# Fitting an antibody to a MerR-type domain

Our target was an HTH MerR-type domain-containing protein from Actinomycetota, possibly just one domain of the full protein. The site was a largely helical surface, bordered by strands rich in arginine.

The target sequence: MVEVKVADGLTVGQVAEASGVAASAVRFYGQHGLISSVRTSGNQRRFGPDAACRVKVARVSQRIGLTVAEVAAVLAELPSDPTPADWGRVHDALVAEAEARIGDLRTQLQLLSSGELLCQL

The starting antibody Fv: VH: QVQLVQSGAEVKKPGASVKVSCKASGYTRGLGDIHWVRQAPGQGLEWMGYINPLLRTTKYNEKFKGKATMTSDTSASTAYMELSSLRSDDTAVYYCARGLGEDSLHMGYWGQGTTVTVSS VL: DIVMTQSPSTLSASVGDRVTITCKASQSIEDALAWYQQKPGKAPKLLISDATTLQSGVPSRFSGSGSGTEFTLTISSLQPDDFATYFCQQLEDGPYTFGQGTKLEIK

Backbone model:
């Protein structure tokens, strides 16, 4: 099998495949500058080597319940060439956020199970 | 399901302005991109631009810069488009449309359309 | 601006026919293409995203194909509900332009 290299980085399709999201989501993140992209002479988007990881972070963040604006803030914490320590800090922040949201949900479940009427909570 | 409800039809004279609203209801965890699309009588669809209320960003089709102003009120889950200095060729149906999810460009949810008629 | 050209502009067909509508982009848009159906007096309805992905609730007789500059929407066996106007839209680069539309009429 002959591998065809993309001269100026990863295509939308390559990022989508590597990150497990739809191409339309990759285009959304590029359109809004949530992940960095450039345009080729043919006006097609190309992404850096860490784009798939950034998209995965965005997807995990949204699944935890972060808004698109909060996702933008998480991605902005990453420098242009993230080290393993940079990824570790983002990982730890997301774990802490997920744990906080689990705690909040557990509290709400306890209130719902309290025997109080919904309008009294 | 997400539902977009637009303000009612408007009849205006040349030189006036009109502000069309687009209210989102249902489960909307962020509005995503709210697009505006016009359709003149008997004509095709023309993309005017979008606003993303959470990211506070806009992008206009250059053709409509200076004609259209897109704003939003996130607390009311409502996007607005104001058309200024109306001319008879601004007569059209104006649609708002939203992406399928928070992170989709495809316009999967559409308002019912607002007819703006400009006549002397 | 990326120009989207649909063909044919009008298509007459009978229930049961297989029809194909084409959309050509003035430059490569890879797979950044959507197809919409619009009935008179109604808003457009998204049928296909990313050139080939059928939307939930859209009958399986609809399919999309193509990439780069040439795309097709195929309806394998026309039903009475399918007589409408069809639009393509590119989502590669703003302005996110539509094709001029293809009106599908009863023969």
């Amino acid at each position: 099998m002959v591998e065809v290299k993309v001269a100026d980085g990863l295509t939308v399709g390559q990022v989508a495949e590597a990150s497990g999201v739809a191409a339309s989501a990759v285009r959304f993140y590029g359109q809004h500058g949530l992940i960095s992209s450039v345009r080729t002479s043919g006006n097609q988007r190309r992404f850096g080597p860490d784009a798939a990881c950034r998209v995965k972070v965005a997807r995990v963040s949204q699944r935890i319940g972060l808004t698109v604006a909060e996702v933008a803030a998480v991605l902005a914490e990453l420098p242009s060439d993230p080290t393993p320590a940079d990824w570790g800090r983002v990982h730890d922040a997301l774990v802490a956020e997920a744990e906080a949201r689990i705690g909040d949900l557990r509290t709400q479940l306890q209130l719902l199970s309290s025997g109080e009427l919904l309008c009294q909570l | 399901q997400v539902q977009l409800v637009q303000s009612g039809a408007e009849v205006k004279k040349p030189g006036a302005s009109v502000k069309v609203s687009c209210k989102a209801s249902g489960y909307t965890r962020g509005l995503g991109d709210i697009h505006w699309v016009r359709q003149a009588p008997g004509q095709g669809l023309e993309w005017m631009g979008y606003i993303n209320p959470l990211l506070r960003t806009t992008k206009y089709n250059e053709k409509f810069k200076g004609k259209a102003t897109m704003t939003s009120d996130t607390s009311a889950s409502t996007a607005y488009m104001e058309l200024s200095s109306l001319r008879s060729d601004d007569t059209a149906v104006y649609y708002c449309a939203r992406g399928l999810g928070e992170d989709s460009l495809h316009m999967g949810y559409w308002g019912q359309g607002t007819t703006v008629t400009v006549s002397s | 601006d990326i120009v989207m050209t649909q063909s044919p502009s009008t298509l007459s067909a009978s229930v049961g026919d297989r029809v194909t509508i084409t959309c050509k982009a003035s430059q490569s848009i890879e797979d950044a293409l959507a197809w919409y159906q619009q009935k008179p007096g109604k808003a457009p309805k998204l049928l296909i995203s990313d050139a080939t992905t059928l939307q939930s609730g859209v009958p399986s007789r609809f399919s999309g194909s193509g990439s780069g500059t040439e795309f097709t929407l195929t309806i394998s066996s026309l039903q009475p509900d399918d007589f409408a106007t069809y639009f393509c839209q590119q989502l590669e680069d703003g302005p996110y332009t539509f094709g001029q539309g293809t009106k599908l009429e009863i023969k």

The site's helices presented S24, R27, F28, Y29, Q31, H32, Q62 and V68, while its strands supplied R39, N43, Q44 and R46. Antibody residues here carry the prefix VH or VL, and unprefixed residues belong to the target. Numbering is sequential along each chain.

All the structures and effects that follow came from a structural model, so take them as plausible predictions that were not checked by experiment. Each mutant was made from, and compared with, the best design so far, which we will call the baseline.

## 1. VH S104I

VH S104I, in CDR-H3, was predicted to weaken binding greatly, and we kept the starting design. The serine had only grazed S24 and F28, yet with isoleucine the antibody could not be placed reliably on the target. Perhaps a branched, hydrophobic side chain needed more room than was available.

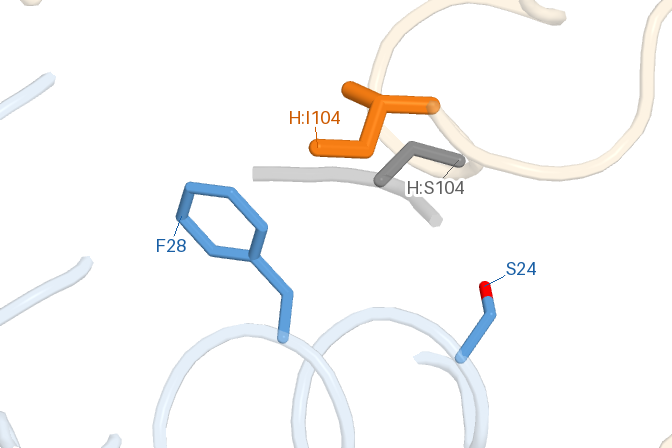
VH S104I beside S24 and F28, with the old side chain in gray, the new one in orange and target residues in blue. Each close-up shows one of several predicted models, with close polar atoms joined by dashes; the text goes by what most predictions agree on, which may be fewer bonds.

## 2. VH S104N

The calculation strongly disfavored VH S104N as well, so serine stayed. Asparagine preserved polarity near S24 and F28 but gave no dependable complex. Both replacements were larger than serine, which suggested a limit on size or loop shape.

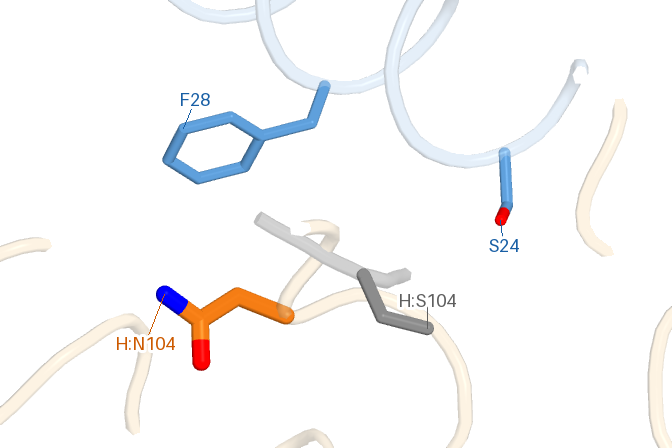
VH S104N with target residues S24 and F28.

## 3. VH D33E

VH D33E, in CDR-H1, was predicted to strengthen binding and became the baseline. Aspartate had rested against F28 and hydrogen-bonded to H32. Glutamate, one carbon longer, kept only the hydrogen bond, while VH L55 picked up contact with F28. VH Y50 lost its packing against Q31, and VH N52 against H32. The longer acid may have reached the histidine more comfortably, leaving the aromatic ring to a hydrophobic partner.

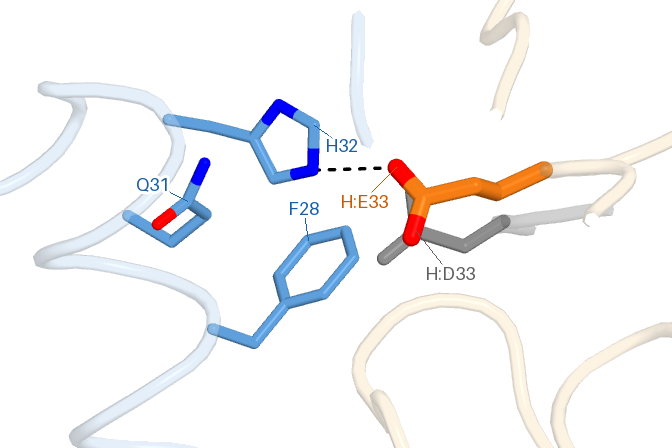
VH D33E alongside F28, Q31 and H32.

## 4. VH E33R and VH Y50W

Together, VH E33R and the CDR-H2 change VH Y50W were predicted to be severely damaging, and neither was kept. The glutamate had hydrogen-bonded to H32, while the tyrosine had bonded to Q31 and leaned on H32. No trustworthy arrangement emerged for the mutant. Charge reversal, added bulk or both could have been responsible.

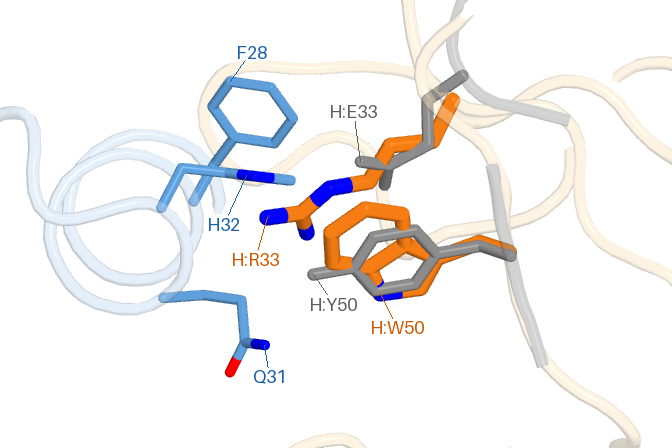
VH E33R and VH Y50W overlaid on the baseline complex, near F28, Q31 and H32.

## 5. VH L55M

In CDR-H2, VH L55M was disfavored by the calculation and dropped. Leucine had nestled among F28, H32, L34 and V68, whereas methionine left the binding geometry uncertain. This mostly hydrophobic patch probably suited a compact, branched side chain better than a long, flexible one.

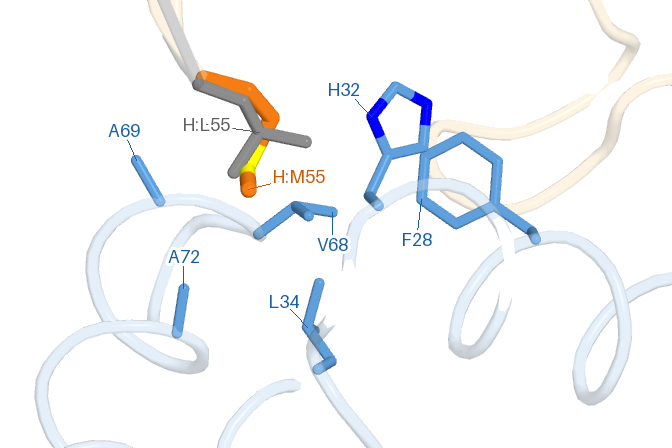
VH L55M among F28, H32, L34 and V68.

## 6. VH L54Y

Next door, VH L54Y was predicted to be tolerated, with essentially no difference, so the baseline stood. Leucine and tyrosine each just brushed A69. The larger ring apparently found space at the edge of the interface but nothing useful to do there.

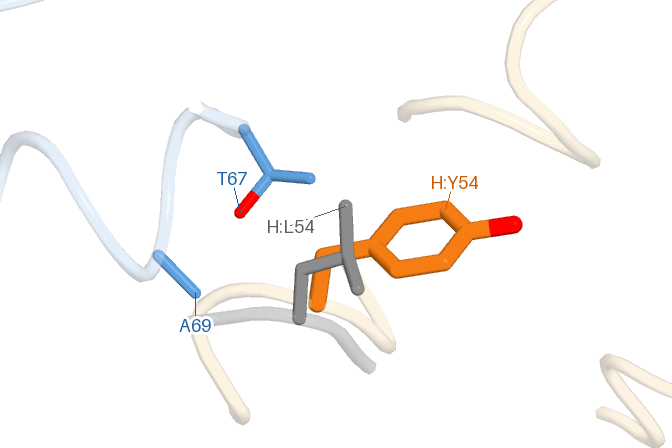
VH L54Y near T67 and A69.

## 7. VL D50R

VL D50R, in CDR-L2, was predicted to weaken binding sharply and was discarded. The aspartate had lain against S24 and formed a salt bridge with R27. The mutant had no convincing placement, plausibly because a long, positive side chain now faced another arginine.

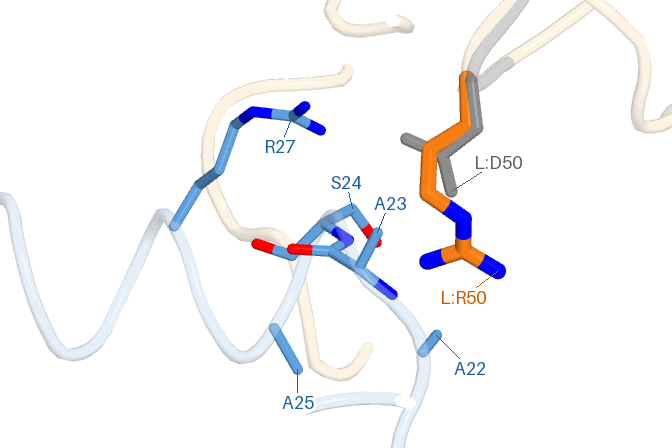
VL D50R overlaid on the baseline complex, near S24 and R27.

## 8. VH D103L and VL D50E

The calculation disfavored the pairing of VH D103L with VL D50E, and both aspartates stayed. In CDR-H3, VH D103 had contacted F28 and Y29, with a hydrogen bond to Y29 and a salt bridge to R59. Leucine touched A25, F28, Y29 and Q62 but gave up both polar links. VL E50 still met S24, yet lost the salt bridge to R27 despite keeping its charge.

Other contacts shifted too: VH E102 moved its hydrogen bond from the V68 backbone to Q62, and VH R29 let go of the G65 backbone. Broader packing may not have repaid the polar losses, though we could not blame either change alone.

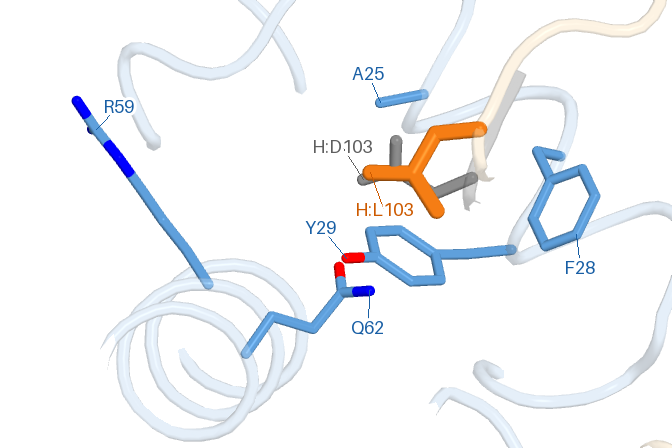
VH D103L with A25, F28, Y29, R59 and Q62.

## 9. VL D50F

VL D50F was predicted to be highly damaging and was set aside. No reliable complex was found, and phenylalanine had no charge with which to replace the salt bridge to R27. Taken together, the mutants at this position suggested a preference for a short acid.

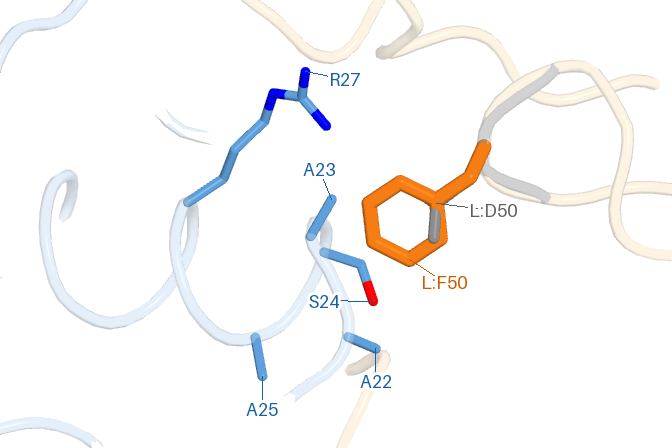
VL D50F overlaid on the baseline complex, beside S24 and R27.

## 10. VH E33L

With VH E33L, predicted binding became much weaker, so glutamate remained. Leucine could not supply the hydrogen bond to H32, and the antibody's position became uncertain. Even near F28, this spot seemed to need a polar partner for the histidine.

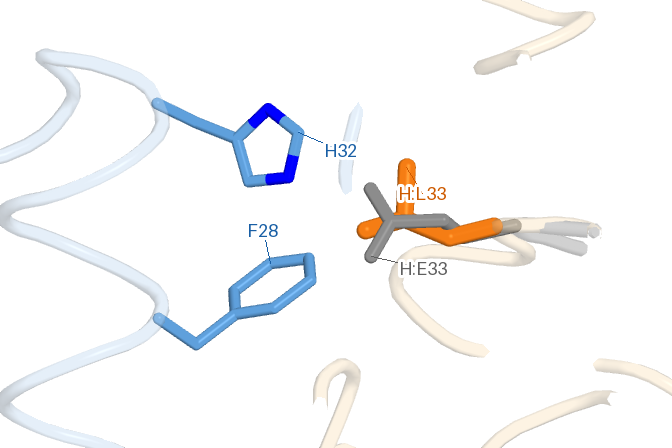
VH E33L overlaid on the baseline complex, with F28 and H32.

## 11. VH T57D and VH D103E

VH T57D and VH D103E were jointly predicted to be advantageous, and both entered the baseline. In CDR-H2, the aspartate kept threonine's hydrogen bond to H32 and also pressed against that residue. VH E103 retained the F28 and Y29 contacts, including the hydrogen bond, and reached Q62, although the R59 salt bridge disappeared.

Meanwhile, VH L54 gained contact with V68, and VL E30 lost its packing against Q44. Adding contact while preserving hydrogen bonds may have helped, but the credit belonged to the pair.

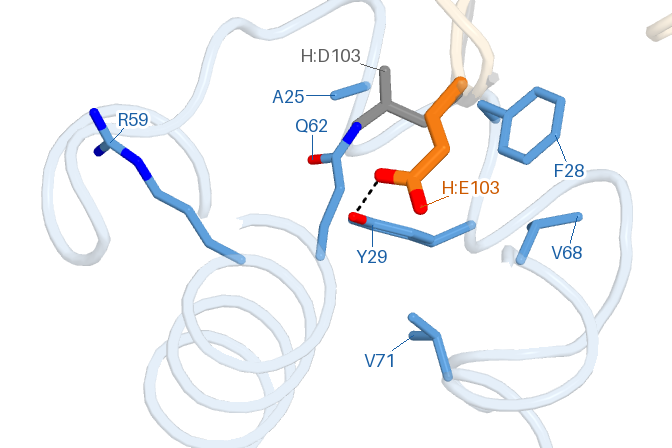
VH D103E with F28, Y29, R59, Q62 and V68.

## 12. VH E33F

VH E33F was heavily disfavored by the calculation and went no further. A bulky ring replaced the group that had hydrogen-bonded to H32, and no credible binding arrangement remained. Like the leucine and arginine mutants, this pointed toward a need for an acid opposite H32.

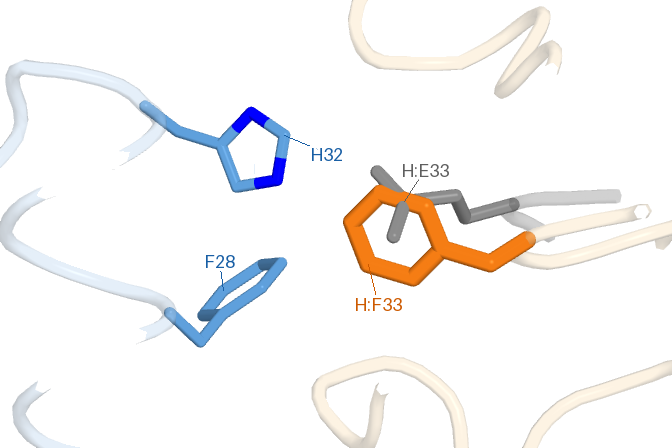
VH E33F next to F28 and H32.

## 13. VL G94P

The calculation favored VL G94P, in CDR-L3, and we carried it forward. Glycine had made no consistent contact with the target, whereas proline settled against Q31. VH E103 also reached V68, and VL S28 exchanged a backbone hydrogen bond to Q44 for a side-chain one. Proline may have both added contact surface and stiffened the loop in a useful shape.

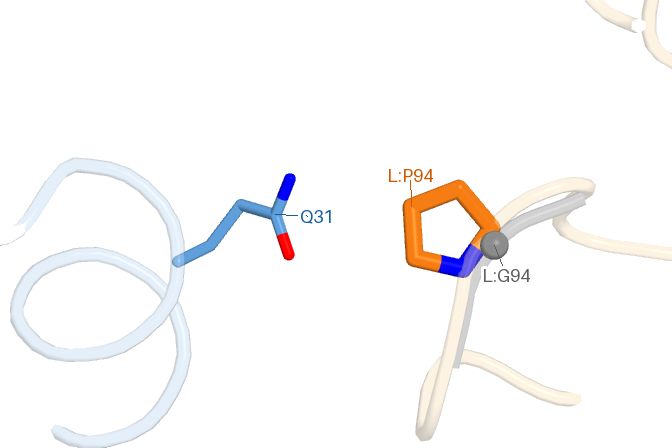
VL G94P beside Q31.

## 14. VH H106D

VH H106D, in CDR-H3, was predicted to strengthen binding and joined the baseline. Histidine had sat against S24, which aspartate hardly reached. However, VH S104 now packed against S24, and VH L105 formed a backbone-to-backbone hydrogen bond with it. VL S28 returned to its backbone bond with Q44. The smaller side chain possibly let its neighbors approach the helix more closely.

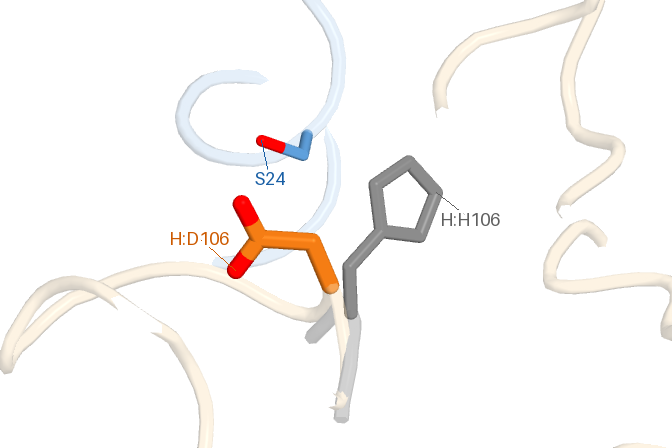
VH H106D near S24.

## 15. VH L54H and VL D31K

Combining VH L54H with VL D31K, in CDR-L1, was predicted to be advantageous, and both changes were kept. Histidine contacted V68 as leucine had. Lysine gave up aspartate's salt bridge and only skimmed R27, while VL D50 lost a hydrogen bond to the S24 backbone. These contacts did not explain the gain, and neither change was tested alone.

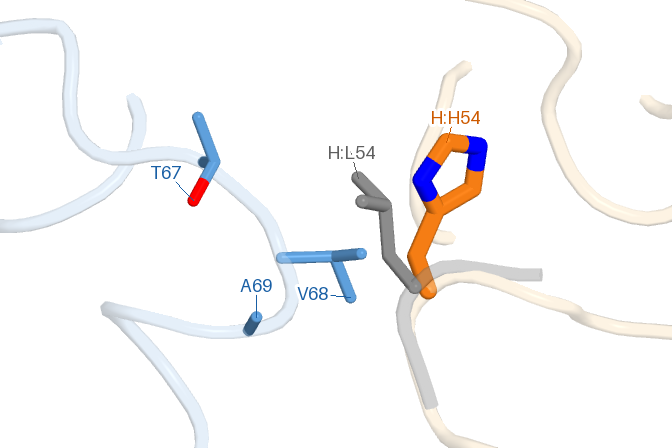
VH L54H with T67, V68 and A69.

## What this target wants from a binder

The best design overall was mutant 15: VH: QVQLVQSGAEVKKPGASVKVSCKASGYTRGLGEIHWVRQAPGQGLEWMGYINPHLRDTKYNEKFKGKATMTSDTSASTAYMELSSLRSDDTAVYYCARGLGEESLDMGYWGQGTTVTVSS VL: DIVMTQSPSTLSASVGDRVTITCKASQSIEKALAWYQQKPGKAPKLLISDATTLQSGVPSRFSGSGSGTEFTLTISSLQPDDFATYFCQQLEDPPYTFGQGTKLEIK

It carried VH D33E, VH L54H, VH T57D, VH D103E, VH H106D, VL D31K and VL G94P. The calculation favored it over the start by a wide margin and modelled its interface with confidence.

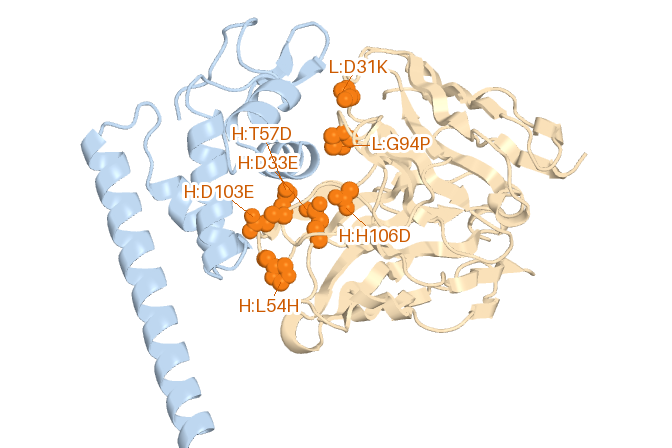
The final complex, with the target in pale blue, the antibody in pale orange and side chains differing from the start as orange spheres.

Around H32, the predictions favored hydrogen-bonding acids, VH E33 and VH D57, with branched, hydrophobic VH L55 covering the patch from F28 to V68. Q31 took hydrogen bonds from VH Y50 and VL Y96, and packing from VL P94. In CDR-H3, the favored arrangement had acidic VH E103 bonding to Y29, small VH S104 beside S24, VH L105 against R27 and F28, and a short side chain at VH D106.

Light-chain acids met the target's arginines: VL D50 paired with R27, VL E30 with R46, and VL E92 and VL D93 with R39. Of these, only VL D50 was varied. Not every salt bridge appeared essential, since those from VL D31 and VH D103 vanished in favored mutants.

Above all, the predictions argued against enlarging VH S104, replacing VH L55 with methionine, or putting hydrophobic or positive side chains in place of VH E33 and VL D50.